A surface rich in glycine, proline and alanine offers few side chains to grip, so a binder must fit against shallow nonpolar patches while satisfying exposed backbone groups. An antibody Fv faced this problem on a chitobiase/beta-hexosaminidase C-terminal domain-containing protein from Geomonas. All structures and outcomes here were model predictions, untested by experiment.

Target: MRNLLTIAMVLITLSGCGGGGESTSYNEYWGPRTRAIPPGGTYTSPQNVTLEVYASGAGGPHPIYYTTDGSDPTTASTIFTQKIPITKDTTLKFFGTSIGPNDGIAKEKVNTEKYVILP

Starting Fv: VH: QVQLQQSGAELVKPGASVKLSCTPSGFTDTSYYIQWVKQRPEQGLEWIGRISMGSGYTKYDPKFQGKATITADTSSNTAYLQLSSLTSEDTAVYYCASAESFSSGYDLFEYWGQGTTVTVSS VL: DIEMTQSPSSLGVSVGEKVTMSCKSSQNLYFKLLGLNLLAWYQQKPGQSPKLLIYWASTRASGVPDRFTGTGSGTDFTLTISSVKAEDLAVYYCQQLLIYPYTFGAGTKLELK

Computed backbone of the complex, before any changes:
Amino acid sequence: MRNLLTIAMVLITLSGCGGGGESTSYNEYWGPRTRAIPPGGTYTSPQNVTLEVYASGAGGPHPIYYTTDGSDPTTASTIFTQKIPITKDTTLKFFGTSIGPNDGIAKEKVNTEKYVILP
Amino acid sequence: QVQLQQSGAELVKPGASVKLSCTPSGFTDTSYYIQWVKQRPEQGLEWIGRISMGSGYTKYDPKFQGKATITADTSSNTAYLQLSSLTSEDTAVYYCASAESFSSGYDLFEYWGQGTTVTVSS
Amino acid sequence: DIEMTQSPSSLGVSVGEKVTMSCKSSQNLYFKLLGLNLLAWYQQKPGQSPKLLIYWASTRASGVPDRFTGTGSGTDFTLTISSVKAEDLAVYYCQQLLIYPYTFGAGTKLELK
Repeated sequence: MRNLLTIAMVLITLSGCGGGGESTSYNEYWGPRTRAIPPGGTYTSPQNVTLEVYASGAGGPHPIYYTTDGSDPTTASTIFTQKIPITKDTTLKFFGTSIGPNDGIAKEKVNTEKYVILP
Repeated sequence: QVQLQQSGAELVKPGASVKLSCTPSGFTDTSYYIQWVKQRPEQGLEWIGRISMGSGYTKYDPKFQGKATITADTSSNTAYLQLSSLTSEDTAVYYCASAESFSSGYDLFEYWGQGTTVTVSS
Repeated sequence: DIEMTQSPSSLGVSVGEKVTMSCKSSQNLYFKLLGLNLLAWYQQKPGQSPKLLIYWASTRASGVPDRFTGTGSGTDFTLTISSVKAEDLAVYYCQQLLIYPYTFGAGTKLELK
């Protein structure tokens, strides 16, 4: 449900920006869309979280950068290559990247998922 | 031990539809993509599109928009390729392909199904 | 779309010979965020599914013999078989994995004798 609503909001934003040949802001409509599986929430056991690209305008790899300490990730942060073990209360932040028009990089806005792992 | 098991050969009439299946097994990761590829006899390979098994999100080559519909059923861990309004140009072998490392956003065609032959005959 | 051009279309060789085949892309396949050229090579033997040989231009897939070597970067790529064996009779395809749609070359058919 949440992913479908996110996709719809992105699509609405993209269609709303298409006037008279004007350039688009680089920061609003680029990069893939990623999600965490399972999403943030309260769990009775440790979780192994996968980050997935669920929407993209471009093909190719979409490196996903993440942190688990609540800091905002950058392209110097850990790249997702294997499931992320969440064994205690954790704030997971992540964003995907793709090939883009300027300098060759497009980024999504940072996603945040909060996990509570009950004893 | 990774396998992509595809459904059996199809003999169909022009104008009909067909739905092909691809069932992965032996993967250690539960989040992955399924790619679909067409090959006409003695011709090259054409990428049709892909589906995320986790989200159901699809991407298609524009040439197959309206011809092909890719879906997945998470309860059976099976991806489907439906071909509509069949013509003789749709006579081909159809492959599914996947990879274990694609959960990080990589599209690799590491493992291939055995292929499903679709024959459209008048 | 990125166009992939393979040459030659077919090639006759004897067992033990070195084989080189070319794949050229209409666009640079270098992906700077990963430092990789996003090109794959496949082998398809008669009546069989394609088999991944090389990915990222030069990395051998699991179980692929050392006689298969991928080289090149940017727009120009080469598959080399250092000493052809009888079982190497196949069509060889390249594929770009940089942008949708993921396009394949038309193939190079390797024929013995």

Numbering ran sequentially along each chain rather than by an antibody scheme. Binder residues are marked heavy or light. Each design was built on and compared with the reference, the best design up to that point.

## Design 1: light Y100Q

The light Y100Q variant was predicted to underperform the reference. The tyrosine in CDR-L3 had rested against target Ala58 and Gly59, whereas glutamine only grazed Gly59 and Gly60, and the pose shifted. A flexible amide probably covered this flat loop less well than a ring.

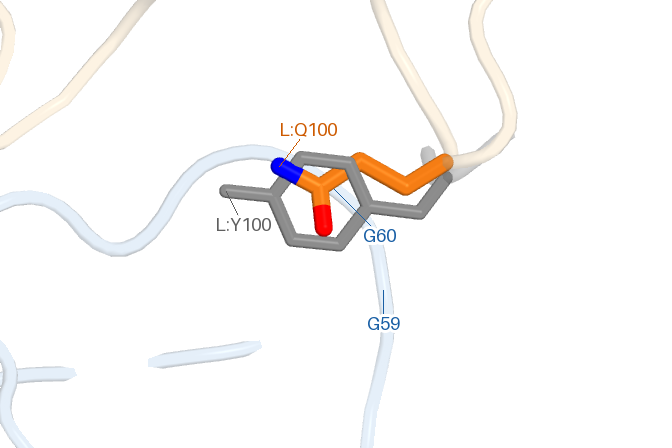
Light Y100Q near target Gly59 and Gly60, with the old side chain gray, the new one orange and target residues blue. Dashes in these pictures mark polar contacts in a single prediction; the text counts only contacts that most of the models share.

## Design 2: heavy Y57W

Heavy Y57W left the Fv an equally good binder in the model. In CDR-H2, tyrosine had leaned on target Tyr54, and the larger indole spanned Val53 through Ser56. However, light Leu98 lost its backbone hydrogen bond to target Gly60 as the pose moved, so gains and losses may have cancelled.

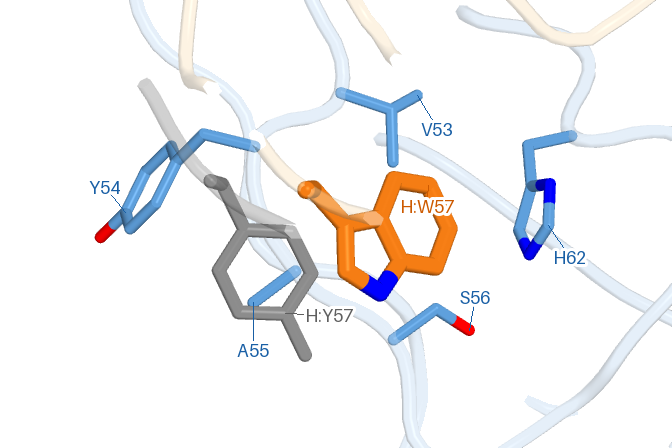
Heavy Y57W beside target Val53 through Ser56.

## Design 3: light L97R

Light L97R left the computed stability of the complex about unchanged. Leucine had skimmed target Gly60, and arginine skimmed Gly60 and Pro61. This CDR-L3 side chain seemed too peripheral for the added charge to matter.

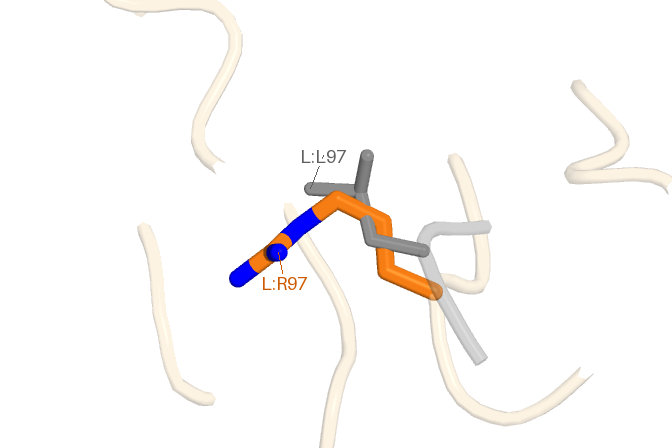
The site of light L97R.

## Design 4: light L98N

Predicted affinity following light L98N was maintained. Leucine had packed against target Ile99 and bonded to Gly60 backbone to backbone, while asparagine only brushed Gly59 and Gly60. The contacts did not explain why these losses were tolerated.

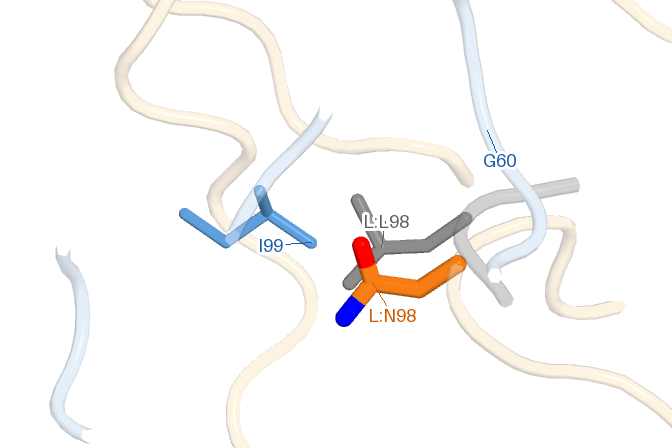
Light L98N with target Gly60 and Ile99.

## Design 5: heavy S31P and S55G, light F31P and L38I

The variant with heavy S31P and S55G and light F31P and L38I paralleled the reference in predicted binding. Heavy position 31 made no lasting contact either way, and heavy Gly55 lacked the serine's hydrogen bond to target Glu52. In CDR-L1, light Phe31 had covered target Pro61, Pro63, Ser98 and Ile99, but proline kept only Ile99. Light Ile38 stayed on Pro61. A new salt bridge from heavy Asp29 to target Lys83 may have helped compensate.

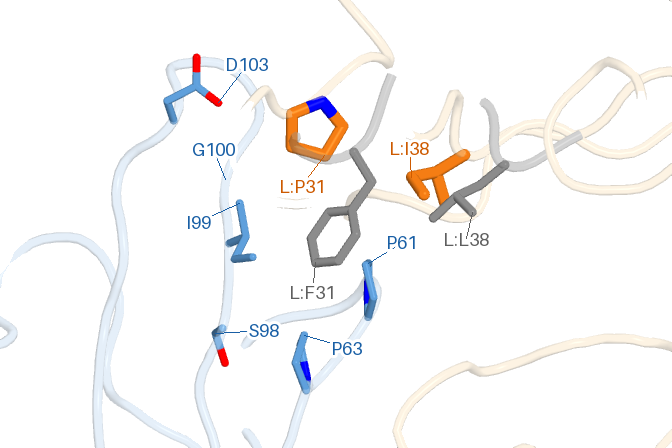
Light F31P and L38I near target Pro61, Pro63, Ser98 and Ile99.

## Design 6: light Y100F

Light Y100F made the Fv a stronger predicted binder and gave a new reference. Phenylalanine kept the packing on target Ala58 and Gly59, suggesting that the ring was the useful part and that the hydroxyl was costly to accommodate. The shifted pose also added hydrogen bonds from heavy Ser31 to target Glu52 and from heavy Ser55 to the backbone of target Tyr54.

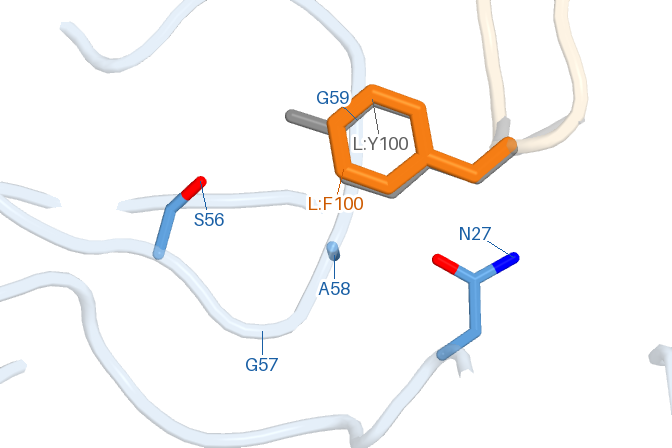
Light Y100F beside target Ala58 and Gly59.

## Design 7: heavy S55A and Y57Q

Together, heavy S55A and Y57Q destabilized the modelled complex. Alanine still touched target Tyr54 but could not hydrogen-bond to its backbone. Glutamine retained the tyrosine's contacts with target Ala55 and Ser56 but lost Trp30. Either loss might have contributed, and the two could not be separated.

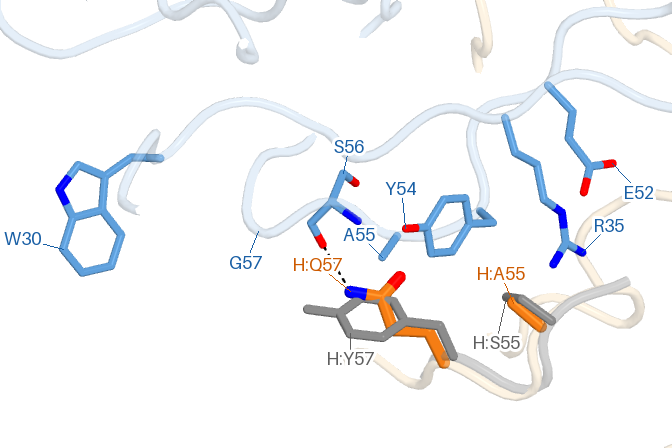
Heavy S55A and Y57Q near target Trp30, Tyr54, Ala55 and Ser56.

## Design 8: heavy Y33F, G54I, Y57N and T58S

Computed affinity decreased following heavy Y33F, G54I, Y57N and T58S. Heavy Phe33, in CDR-H1, lost the hydrogen bond to the backbone of target Val53. Heavy Ile54 met target Ile37 but gave up glycine's backbone bond to Arg35. The short heavy Asn57 hardly reached the strand, and heavy position 58 stayed out of steady contact. The combined loss of hydrogen bonds and ring packing was a plausible cause.

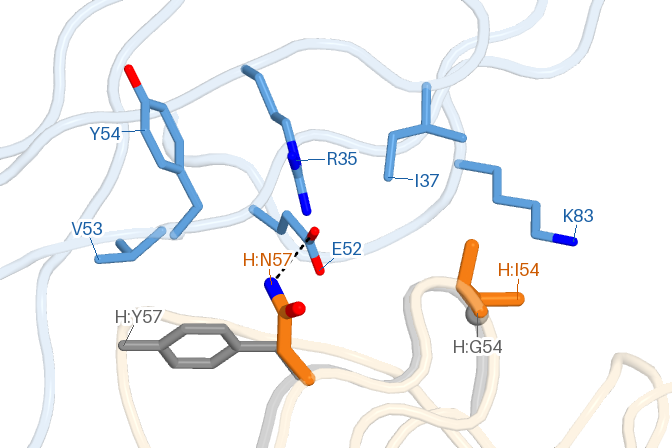
Heavy G54I and Y57N near target Arg35, Ile37, Val53 and Tyr54.

## Design 9: heavy Y33F, S55A and S104Q, light I99K

The variant combining heavy Y33F, S55A and S104Q with light I99K was predicted to outperform the reference, and replaced it. Light Ile99 had scarcely met the target, but lysine packed against target Ile99 and formed a salt bridge with Asp103. Heavy Gln104, in CDR-H3, kept serine's backbone bond to target His62. Heavy Phe33 and Ala55 lost their predecessors' hydrogen bonds, while heavy Arg50 gained bonds to the target backbone at Ser56 and Ala58. The salt bridge was an attractive explanation, though no design isolated it.

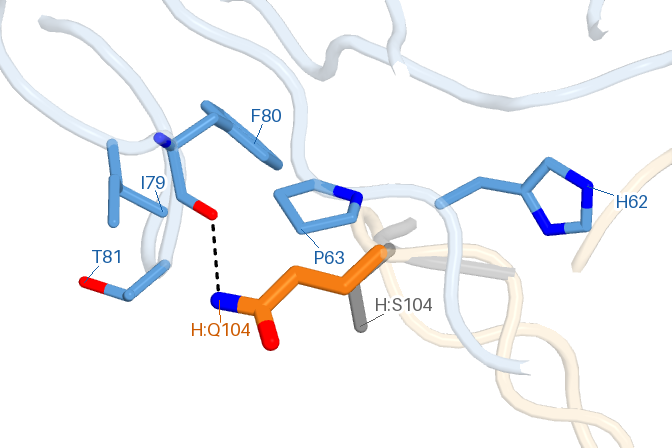
Heavy S104Q near target His62, Pro63 and Phe80.

## Design 10: heavy D29Y

Heavy D29Y left an equally good binder, by prediction. Aspartate had sat near the like charge of target Glu52, and tyrosine found no stable partner. Any relief of repulsion was apparently small, or was offset when heavy Tyr57 lost contact with target Trp30.

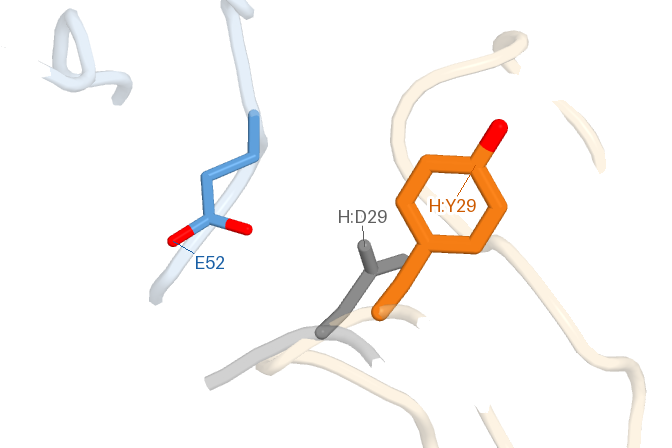
Heavy D29Y near target Glu52.

## Design 11: heavy T30M, F33Y and S103G, light L38Y

Heavy T30M, F33Y and S103G with light L38Y destabilized the predicted complex. Methionine lost the threonine's hydrogen bonds to target Arg35 and Glu52, and glycine lost the serine's packing and hydrogen bond at target Phe80. These losses may have outweighed the gains of heavy Tyr33, which engaged target Ala55 and Ser56, and light Tyr38, which added Gly60 to the existing Pro61 contact.

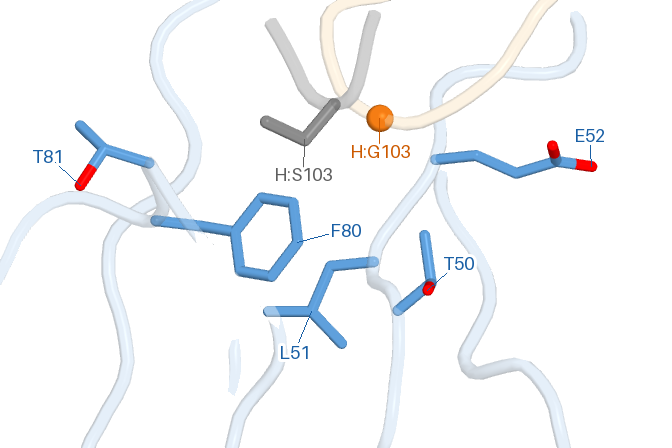
Heavy S103G near target Glu52, Phe80 and Thr81.

## Design 12: light F100W

Modelled affinity fell steeply following light F100W. Tryptophan extended the packing from target Ala58 and Gly59 to Gly57, but the pose moved. Heavy Arg50 lost its bond to target Ala58, and heavy Tyr57 came away from target Trp30 and Gly57. The indole was probably too bulky to sit there without displacing neighbors.

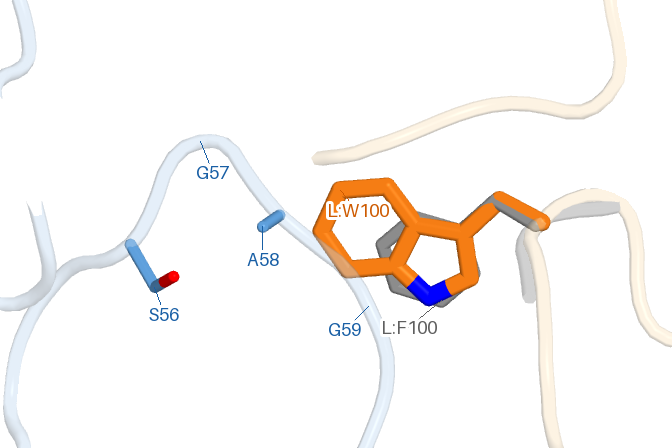
Light F100W beside target Gly57, Ala58 and Gly59.

## Design 13: heavy Y57E, light L38I

The heavy Y57E and light L38I variant outperformed the reference in predicted binding and was carried forward. Glutamate traded the tyrosine's contacts with target Trp30, Ser56 and Gly57 for packing on Ala55, with no salt bridge. Isoleucine held target Pro61 as leucine had. Elsewhere, heavy Ala55 settled against target Tyr54 and light Phe31 against target Ser98. The direct contacts did not explain the gain, which may have come from this reseating.

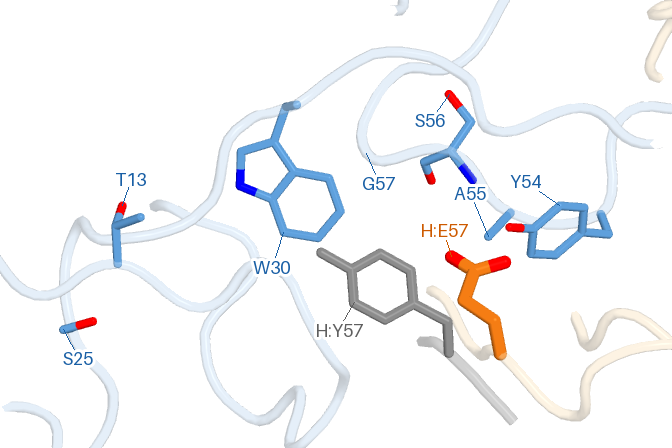
Heavy Y57E near target Trp30, Ala55, Ser56 and Gly57.

## Design 14: heavy S101L

Heavy S101L left the modelled complex about as stable as before. Neither residue held a contact with the target, so the added hydrophobic bulk in CDR-H3 presumably had nothing to bury against.

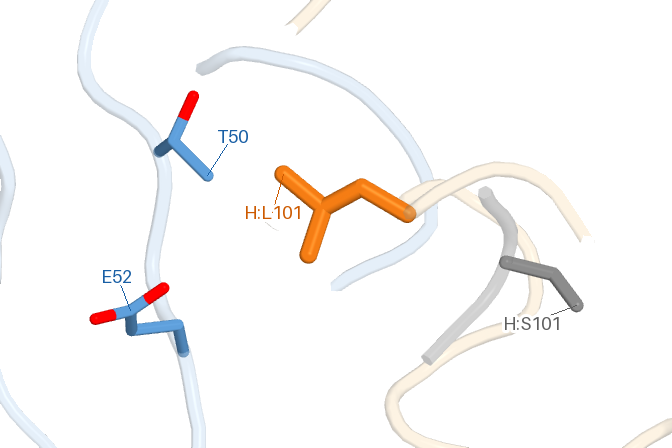
Heavy S101L with target Thr50 and Glu52.

## What the predictions favored

Design 13 was the best overall, predicted to bind far better than the start, with moderate confidence in its interface. It carried heavy Y33F, S55A, Y57E and S104Q, and light L38I, I99K and Y100F.

Final Fv: VH: QVQLQQSGAELVKPGASVKLSCTPSGFTDTSYFIQWVKQRPEQGLEWIGRISMGAGETKYDPKFQGKATITADTSSNTAYLQLSSLTSEDTAVYYCASAESFSQGYDLFEYWGQGTTVTVSS VL: DIEMTQSPSSLGVSVGEKVTMSCKSSQNLYFKLLGLNILAWYQQKPGQSPKLLIYWASTRASGVPDRFTGTGSGTDFTLTISSVKAEDLAVYYCQQLLKFPYTFGAGTKLELK

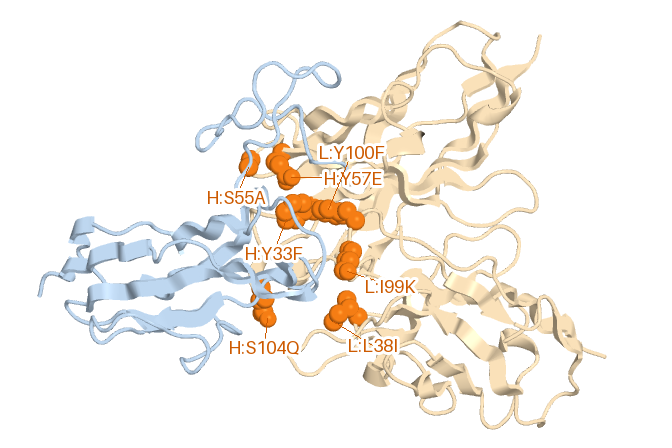
The final complex, with the target pale blue, the binder pale orange and side chains that differ from the start as orange spheres.

The predictions favored a largely nonpolar light-chain grip. Light Phe31, Leu33, Leu34 and Ile38, with heavy Tyr106, covered the target patch around Pro61, Pro63, Ile99 and Ile105. Light Leu97, Leu98 and Tyr102 hydrogen-bonded to the backbone of target Gly60, although the side chains at 97 and 98 tolerated change. The clearest preference was for phenylalanine at light 100, over target Ala58 and Gly59.

Within combinations, the models also favored lysine at light 99 facing target Asp103, and alanine at heavy 55 and glutamate at heavy 57 along the target's Tyr54 strand, with heavy Ser31 bonding to target Glu52. They argued against glutamine and especially tryptophan at light 100, and more tentatively against stripping the hydroxyls from heavy Thr30 and Ser103. Larger side chains that merely touched more of the target brought no dependable gain.